The starting design is an antibody Fv modelled against the acyl carrier protein of Sarumanvirus, with loops from both chains gathered around an acidic helix and the long loop that follows it.

Target: MNNVASRILGILSTELDLEPEHLSVDHSFHFSEFETALDDEFDLLSGAVVYEFMSVRDMASRIERVLA

Starting design: VH: QVQLVQSGGEVKKPGASVKVSCKASGYTFTDYIISWVRQAPGQGLEWMGWINPSKGTTNYEQKFQGRVTMTTDTSTGTAYMELRSLTSDDTAVYYCARIPRLSRGGPDLIGRVVWGQGTTVTVSS VL: DIQLTQSPDSLAVSLGERATINCKSSQSLTDEEVDKSYIAWYQQKPGQPPKLLIYWGSTRASGVPDRFSGSGSGTDFTLTISSLQAEDVAVYYCQQYWTRKLTFGGGTKVDIK

Backbone model:
């Protein structure tokens, strides 16, 4: 299932102090603000993901590729 | 200033194990991944795996799965790679390299890779 | 998973002439939305560890002469040495970081003709 997207939403819920029902995979964020949390969760190497403003869905797709 | 200093060369018999150390200095050890790469005589570079010192998590190349163990000692800033059940095909120079983690700076992070000097492991009967 | 095939295996080029090294990936290494290719190039001389030359497909690492350039996209990538110098005699490797399995190509030896 969509395990990576759920983990990203969990990070955002924690970092932004928001209830999960207030977040959607179609919401967009500057993921550079969450680099440490994403790295801690997924063991991302430098340069493995280029952070720009994008939806959770798009970021999940990029992380899924790195983890493949 | 940043240095990765590896342990000295080793001669091993088939069936034995080897544990190579990689002592890091000049930076915050847990901010970087340690990757291990080997090179048999006259051959190309072969990625073996990496370890994230802050979490102890590893990612091994399938060829080495079950034969390799990568560890760190964060108190000394030292990474280790142990390879078991050695054969002559494991004769190589073994390198450690630090690779920046995503959370450690701007877009040129890959450019901050640093290599150890290499450790020669010879497996012969 | 991702295999990198370099060609040629070895190359002899006259001093001052162009050397061209190719790297072909079994799958795309280019994120077209951000126009980034997840490939690096290394130079290795005998008895030395590898030295990073190029990353992101075309970005030169600090201190690398501008005669070294990287190009390509998708599955096909090229390292070019525009005017070969004596100190460029080495083996050259591509490396992918599209995934966190950091595999290398087989290498291309460059010699002076």

Every structure here is a computed model, and every verdict on binding comes from a prediction of the interface, not a measurement. Numbering runs sequentially along each chain, and residues without a VH or VL label belong to the target.

VH Asn52, Lys55 and Thr57 surround Asp43, while VH Arg101 forms salt bridges with Asp39 and Asp40. Both chains pack against Leu45, and VL Asp31 and Glu33 pair with Arg62.

The first mutant combines VH I110F and VL R100Q. VH Ile110 rests on Ser46, and VL Arg100 hydrogen-bonds to the backbone of Phe42 and Val66 and lies against Val66 and Leu67. After these replacements, the binder is predicted to hold the target far more tightly, and both are kept. VL Gln100 retains the Val66 bond, bonds to the Asp43 and Leu45 backbone, and packs against Leu44, Leu45 and Val66. VH Phe110 makes no lasting contact, so the likelier cause is the shorter, neutral amide fitting the loop's backbone.

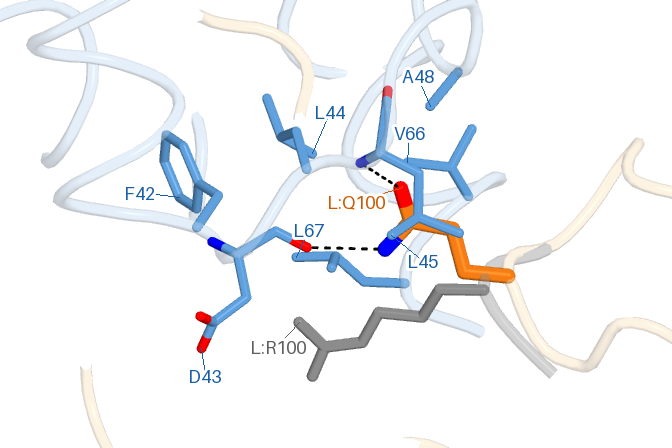
VL R100Q with Phe42, Asp43, Leu45 and Val66, showing the old side chain in gray, the new in orange and the target in blue. Here and below, any dashes link polar atoms that lie close in one sampled model; the description keeps to bonds found in a majority of the models.

Next come VH N52D and VL K101Y. VH Asn52 hydrogen-bonds to Asp43, and VL Lys101 only grazes Ala68. The prediction flags a large affinity loss. No reliable pose emerges, so the new contacts are unknown, though a carboxylate facing Asp43 would plausibly turn a hydrogen bond into repulsion.

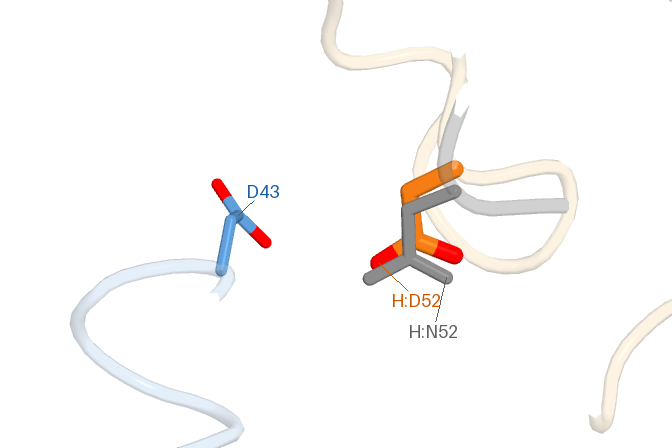
VH N52D beside Asp43.

VH L102F is paired with VL K101P. VH Leu102 lies against Glu35, Asp39, Leu44 and Tyr51 and shares a backbone bond with Leu44, while VL Lys101 brushes Ala68. In the model, the pair makes the binder bind much worse. VH Phe102 shifts to Thr36, Asp39 and Ser46, VH Arg101 loses its Asp39 salt bridge, and VL Pro101 has no steady partner. The ring may not fit where leucine sits, although the proline could also distort its own loop.

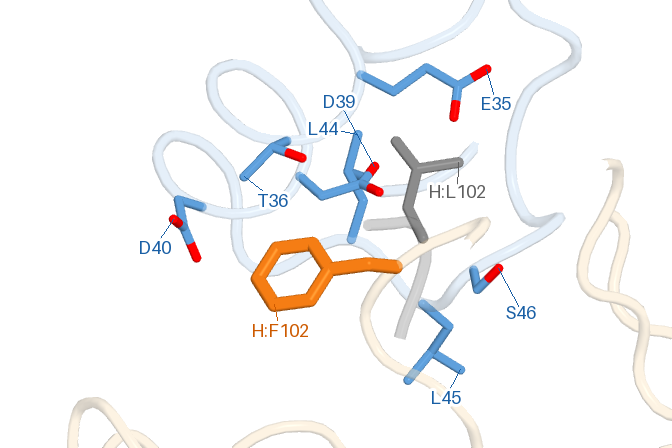
VH L102F among Glu35, Thr36, Asp39, Leu44 and Ser46.

Another mutant has VH I33V and VL E33Y. VH Ile33 touches Leu45, and VL Glu33 pairs with Arg62 but sits near the like-charged Asp58. Carrying both, this is probably a stronger binder, and it becomes the best design so far. VH Val33 still touches Leu45, while VL Tyr33 packs against Glu52 and Met54 and bonds to the Phe53 backbone. The new contacts and relief from Asp58 seem to outweigh the lost salt bridge.

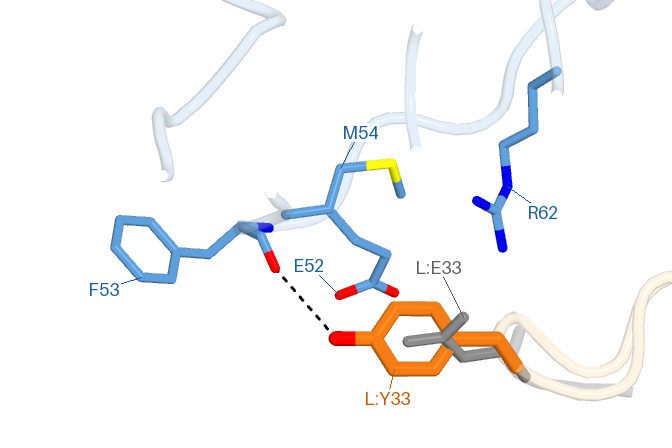
VL E33Y with Glu52, Phe53, Met54 and Arg62.

VH S103M and VL K36Q follow. VH Ser103 touches Thr36 and bonds to Asp39 through both side chain and backbone, whereas VL Lys36 hardly reaches Val50. After the change, the modelled grip is looser than that of the best design so far. VH Met103 lies along Glu35, Thr36 and Asp39 without either bond, and VL Gln36 has no regular contact. Nonpolar bulk appears a poor substitute for a hydroxyl at Asp39.

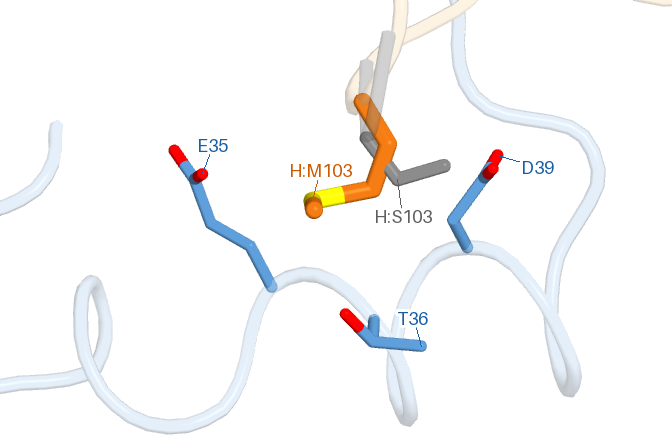
VH S103M against Glu35, Thr36 and Asp39.

VH P107N and VL K101I replace a proline with no steady contact and the lysine skimming Ala68. The flag here is a possible affinity loss. Yet VH Asn107 reaches Val50, VH Gly105 and Gly106 gain backbone bonds to Ser46 and Gly47, and VL Ile101 still skims Ala68. The contacts do not explain the result.

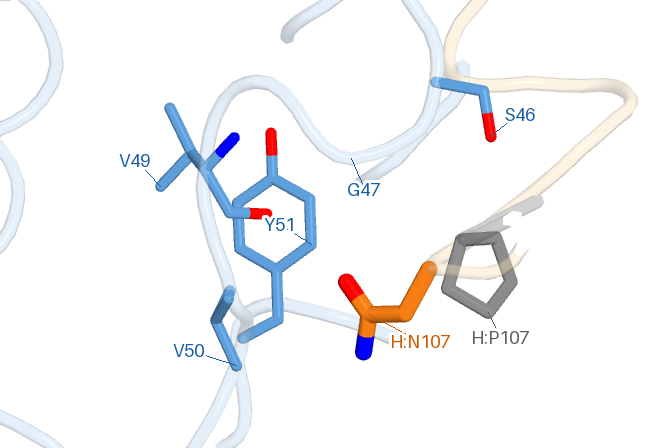
VH P107N near Ser46, Gly47, Val50 and Tyr51.

VH V33F, VH T57Y and VL T99F introduce three aromatic rings. VH Val33 sits on Leu45, VH Thr57 bonds to Asp43, and VL Thr99 lightly touches Arg65, Val66 and Ala68. Together they are predicted to make binding far worse. The model finds no dependable placement for the binder. Crowding is a reasonable guess, but no single ring can be blamed.

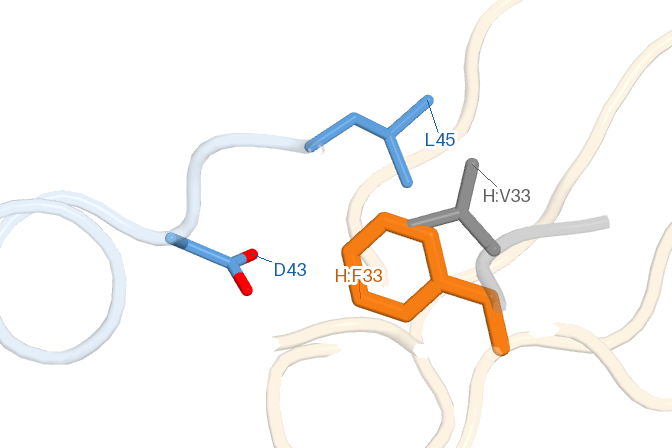
VH V33F by Asp43 and Leu45.

VH W50R comes with VL D31W. VH Trp50 covers Asp43 and Leu45, and VL Asp31 forms salt bridges with Arg62 and Arg65. Carrying these, the mutant is probably weaker than the best design so far. VH Arg50 finds no stable partner, even with Asp43 nearby, and VH Arg101 loses Asp39. VL Trp31 spreads over Val49, Val50, Met54 and Arg62, which apparently cannot repay the lost packing and charge pairs.

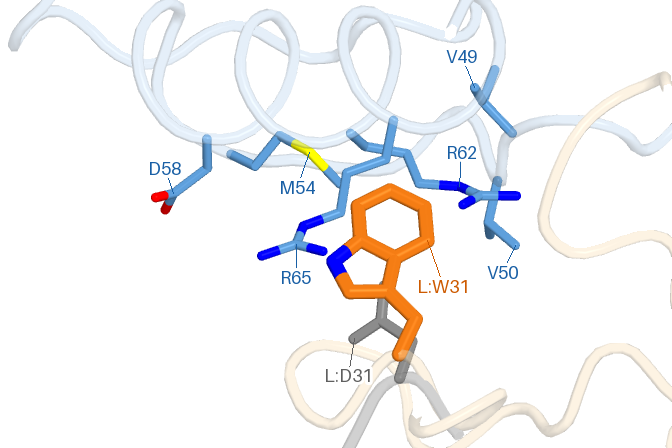
VL D31W with Val49, Val50, Met54, Arg62 and Arg65.

The next mutant combines VH F110I, VL Y33R and VL L102F. VH Phe110 has no lasting contact, VL Tyr33 meets Glu52, Phe53 and Met54, and VL Leu102 touches Leu45. After these replacements, the predicted hold is tighter, and all three carry forward. VL Arg33 keeps the Phe53 bond and Met54 packing and adds a salt bridge to Asp58, despite the nearby positive Arg62. The restored VH Ile110 rests on Gly47, VL Phe102 stays on Leu45, and VH Pro107 engages Gly47 and Tyr51. The salt bridge and a better-seated VH loop may both help.

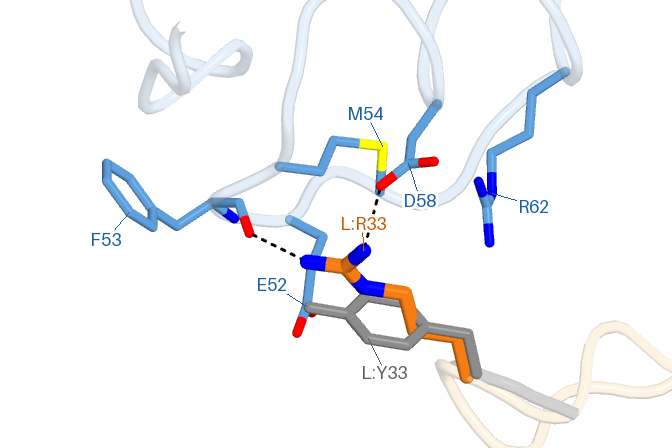
VL Y33R with Phe53, Met54, Asp58 and Arg62.

VH L109K and VH R112E alter a residue whose backbone bonds to Ser46 and one with no steady target contact. The pair is flagged for a possible affinity gain and joins the best design so far. VH Lys109 keeps that bond, VH Glu112 stays off the target, and VH Leu102 gains a backbone bond to Asp39. With so little changed at the interface, any benefit is presumably indirect, perhaps through loop shape.

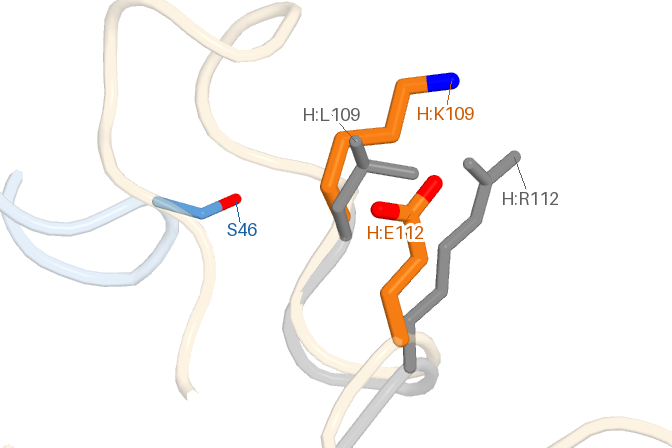
VH L109K and VH R112E with Ser46.

VH K55R is tried with VH G106V. VH Lys55 forms a salt bridge with Asp43 and bonds to the Asp40 backbone, and the VH Gly106 backbone bonds to Ser46. By prediction, they make the binder bind worse. VH Arg55 reproduces the lysine's contacts, but VH Val106 loses Ser46, and VH Pro107 lets go of Ser46 and Tyr51. This points toward position 106, where the loop may need glycine's backbone freedom.

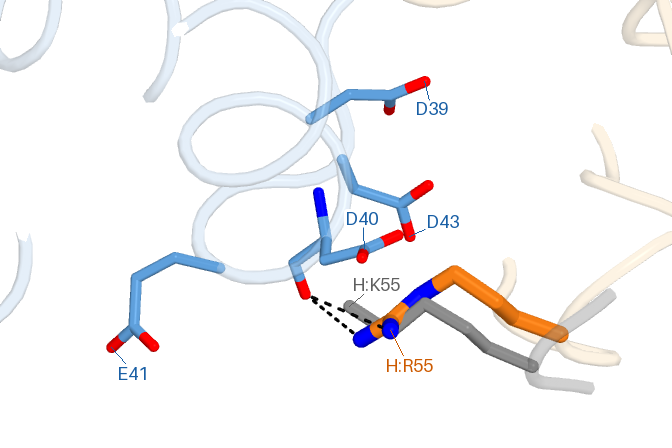
VH K55R near Asp40 and Asp43.

VH P100L and VL R33K come next. VH Pro100 touches Ser46 and shares a backbone bond with it, while VL Arg33 now pairs with both Glu52 and Asp58 and contacts Phe53 and Met54. With both replaced, this is probably a much weaker binder. VH Leu100 trades Ser46 for Leu45, and VH Lys55 loses its Asp43 salt bridge. VL Lys33 keeps only Asp58 of those partners and leans on Arg62. Proline may brace its loop, and lysine seems unable to span as many groups as arginine.

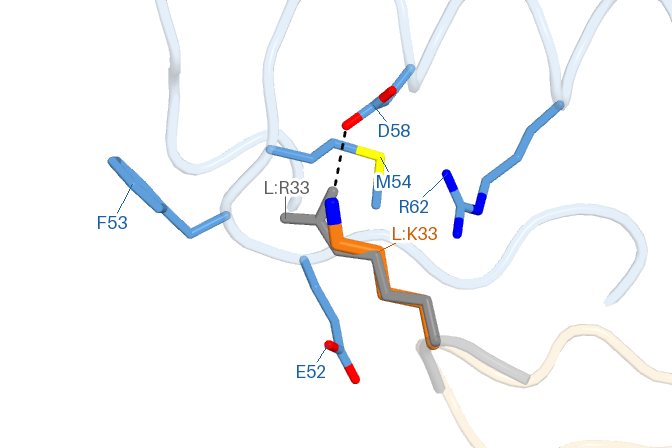
VL R33K with Glu52, Phe53, Met54, Asp58 and Arg62.

VH L102F, S103D and G105E all fall in one loop. VH Leu102 sits among Glu35, Asp39, Leu44 and Tyr51, VH Ser103 bonds to Asp39, and VH Gly105 grazes Glu35. After the three replacements, the computed hold is far looser. VH Phe102 barely meets the target, VH Asp103 moves to Ser46, and VH Glu105 has no steady contact. The acidic helix likely repels the new carboxylates, and phenylalanine again fails to take leucine's place.

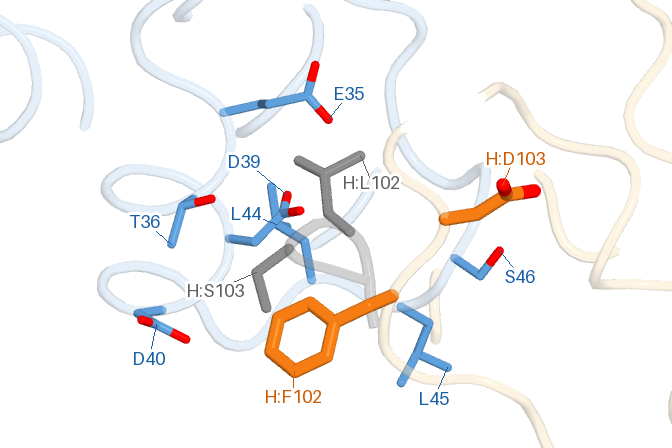
VH L102F and VH S103D near Glu35, Asp39, Asp40 and Ser46.

VH G106Q is combined with VL Q100R. VH Gly106 bonds to Ser46, and VL Gln100 to the backbone of Asp43, Leu45 and Val66. The prediction flags a large loss of affinity. VL Arg100 bonds to Phe42, Asp43 and Val66 but gives up Leu45, VH Gln106 leaves Ser46, and VH Leu102 loses its backbone bonds. This fits the earlier hint that glutamine suits VL position 100, though losing the glycine may matter too.

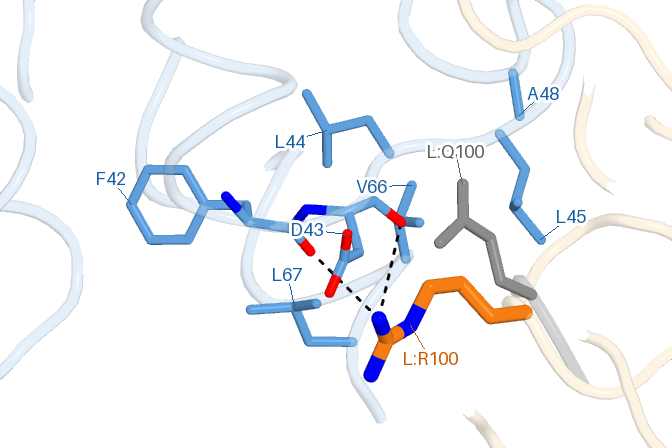
VL Q100R with Phe42, Asp43, Leu45, Val66 and Leu67.

VH L102N and VH G106N put asparagine in place of the leucine lying between Asp39, Leu44 and Tyr51 and the glycine bonded to Ser46. In the model, this makes the binder bind worse. VH Asn102 touches only Asp39, VH Asn106 has no lasting contact, and VH Arg101 loses its Asp39 salt bridge. A polar amide probably cannot supply leucine's packing, and once more a side chain at 106 goes with losing Ser46.

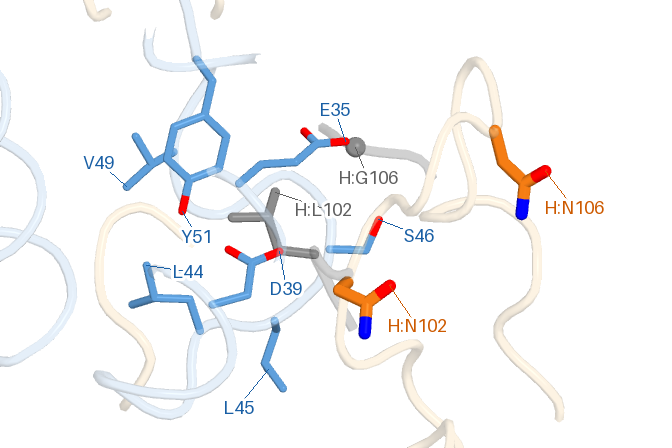
VH L102N and VH G106N with Asp39, Leu44, Ser46 and Tyr51.

VH K55W and VH G105M replace the lysine that holds Asp40 and Asp43 and the glycine brushing Glu35. Carrying them, the mutant is probably weaker than the best design so far. VH Trp55 merely rests on Asp40, VH Met105 has no steady partner, and VH Ser103 stops packing against Thr36 and Asp39. The missing positive charge is a likely cost, possibly alongside a disturbed loop.

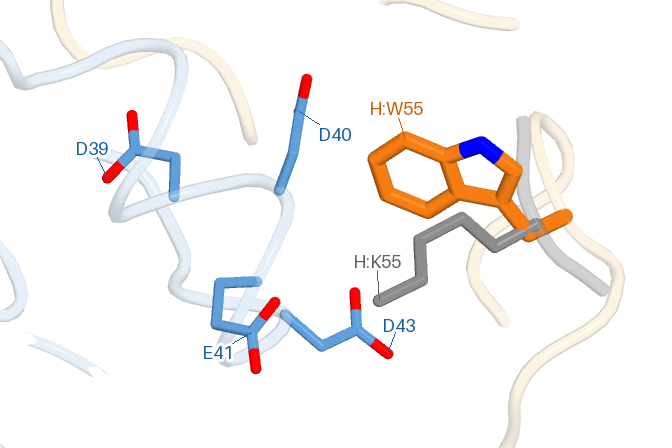
VH K55W beside Asp40 and Asp43.

The best design overall is the one completed by VH L109K and R112E. It also differs from the start by VH I33V and VL E33R, R100Q and L102F, and is predicted to bind far better, with a confidently modelled interface.

Final design: VH: QVQLVQSGGEVKKPGASVKVSCKASGYTFTDYVISWVRQAPGQGLEWMGWINPSKGTTNYEQKFQGRVTMTTDTSTGTAYMELRSLTSDDTAVYYCARIPRLSRGGPDKIGEVVWGQGTTVTVSS VL: DIQLTQSPDSLAVSLGERATINCKSSQSLTDERVDKSYIAWYQQKPGQPPKLLIYWGSTRASGVPDRFSGSGSGTDFTLTISSLQAEDVAVYYCQQYWTQKFTFGGGTKVDIK

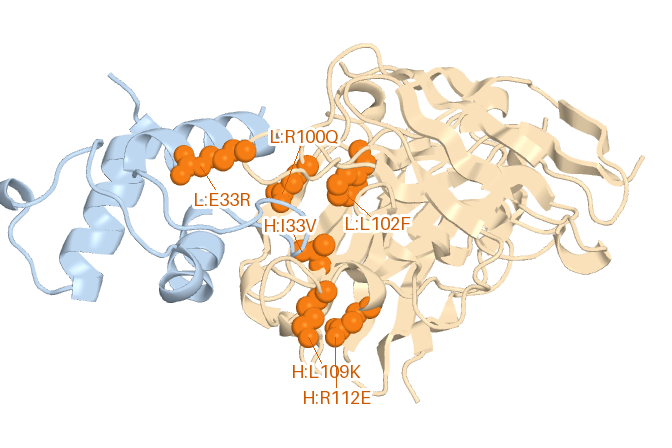
The final complex, with the target pale blue, the binder pale orange and side chains that differ from the start as orange spheres.

Because replacements always come in groups, the preferences at single positions are inferences. On the acidic face, the predictions favor positive charges at VH Lys55 and Arg101 and small hydrogen-bond donors at VH Asn52, Thr57 and Ser103, answering Asp39, Asp40 and Asp43. They favor nonpolar cover for Leu45 from VH Val33, VH Trp50 and VL Phe102, with VH Leu102 against Leu44 and Tyr51. The target loop's backbone is best met by VL Gln100, VH Pro100 and VH Gly106. Farther along, VL Arg33 suits Glu52, Phe53 and Asp58, and VL Asp31 suits Arg62.

The predictions argue against new acids facing Asp39 or Asp43, rings at VH positions 55 and 102, and any replacement tried for VH Gly106. Several large residues added at once also fare poorly, as does bulk gained at the expense of a salt bridge to Asp43 or a hydrogen bond to Asp39.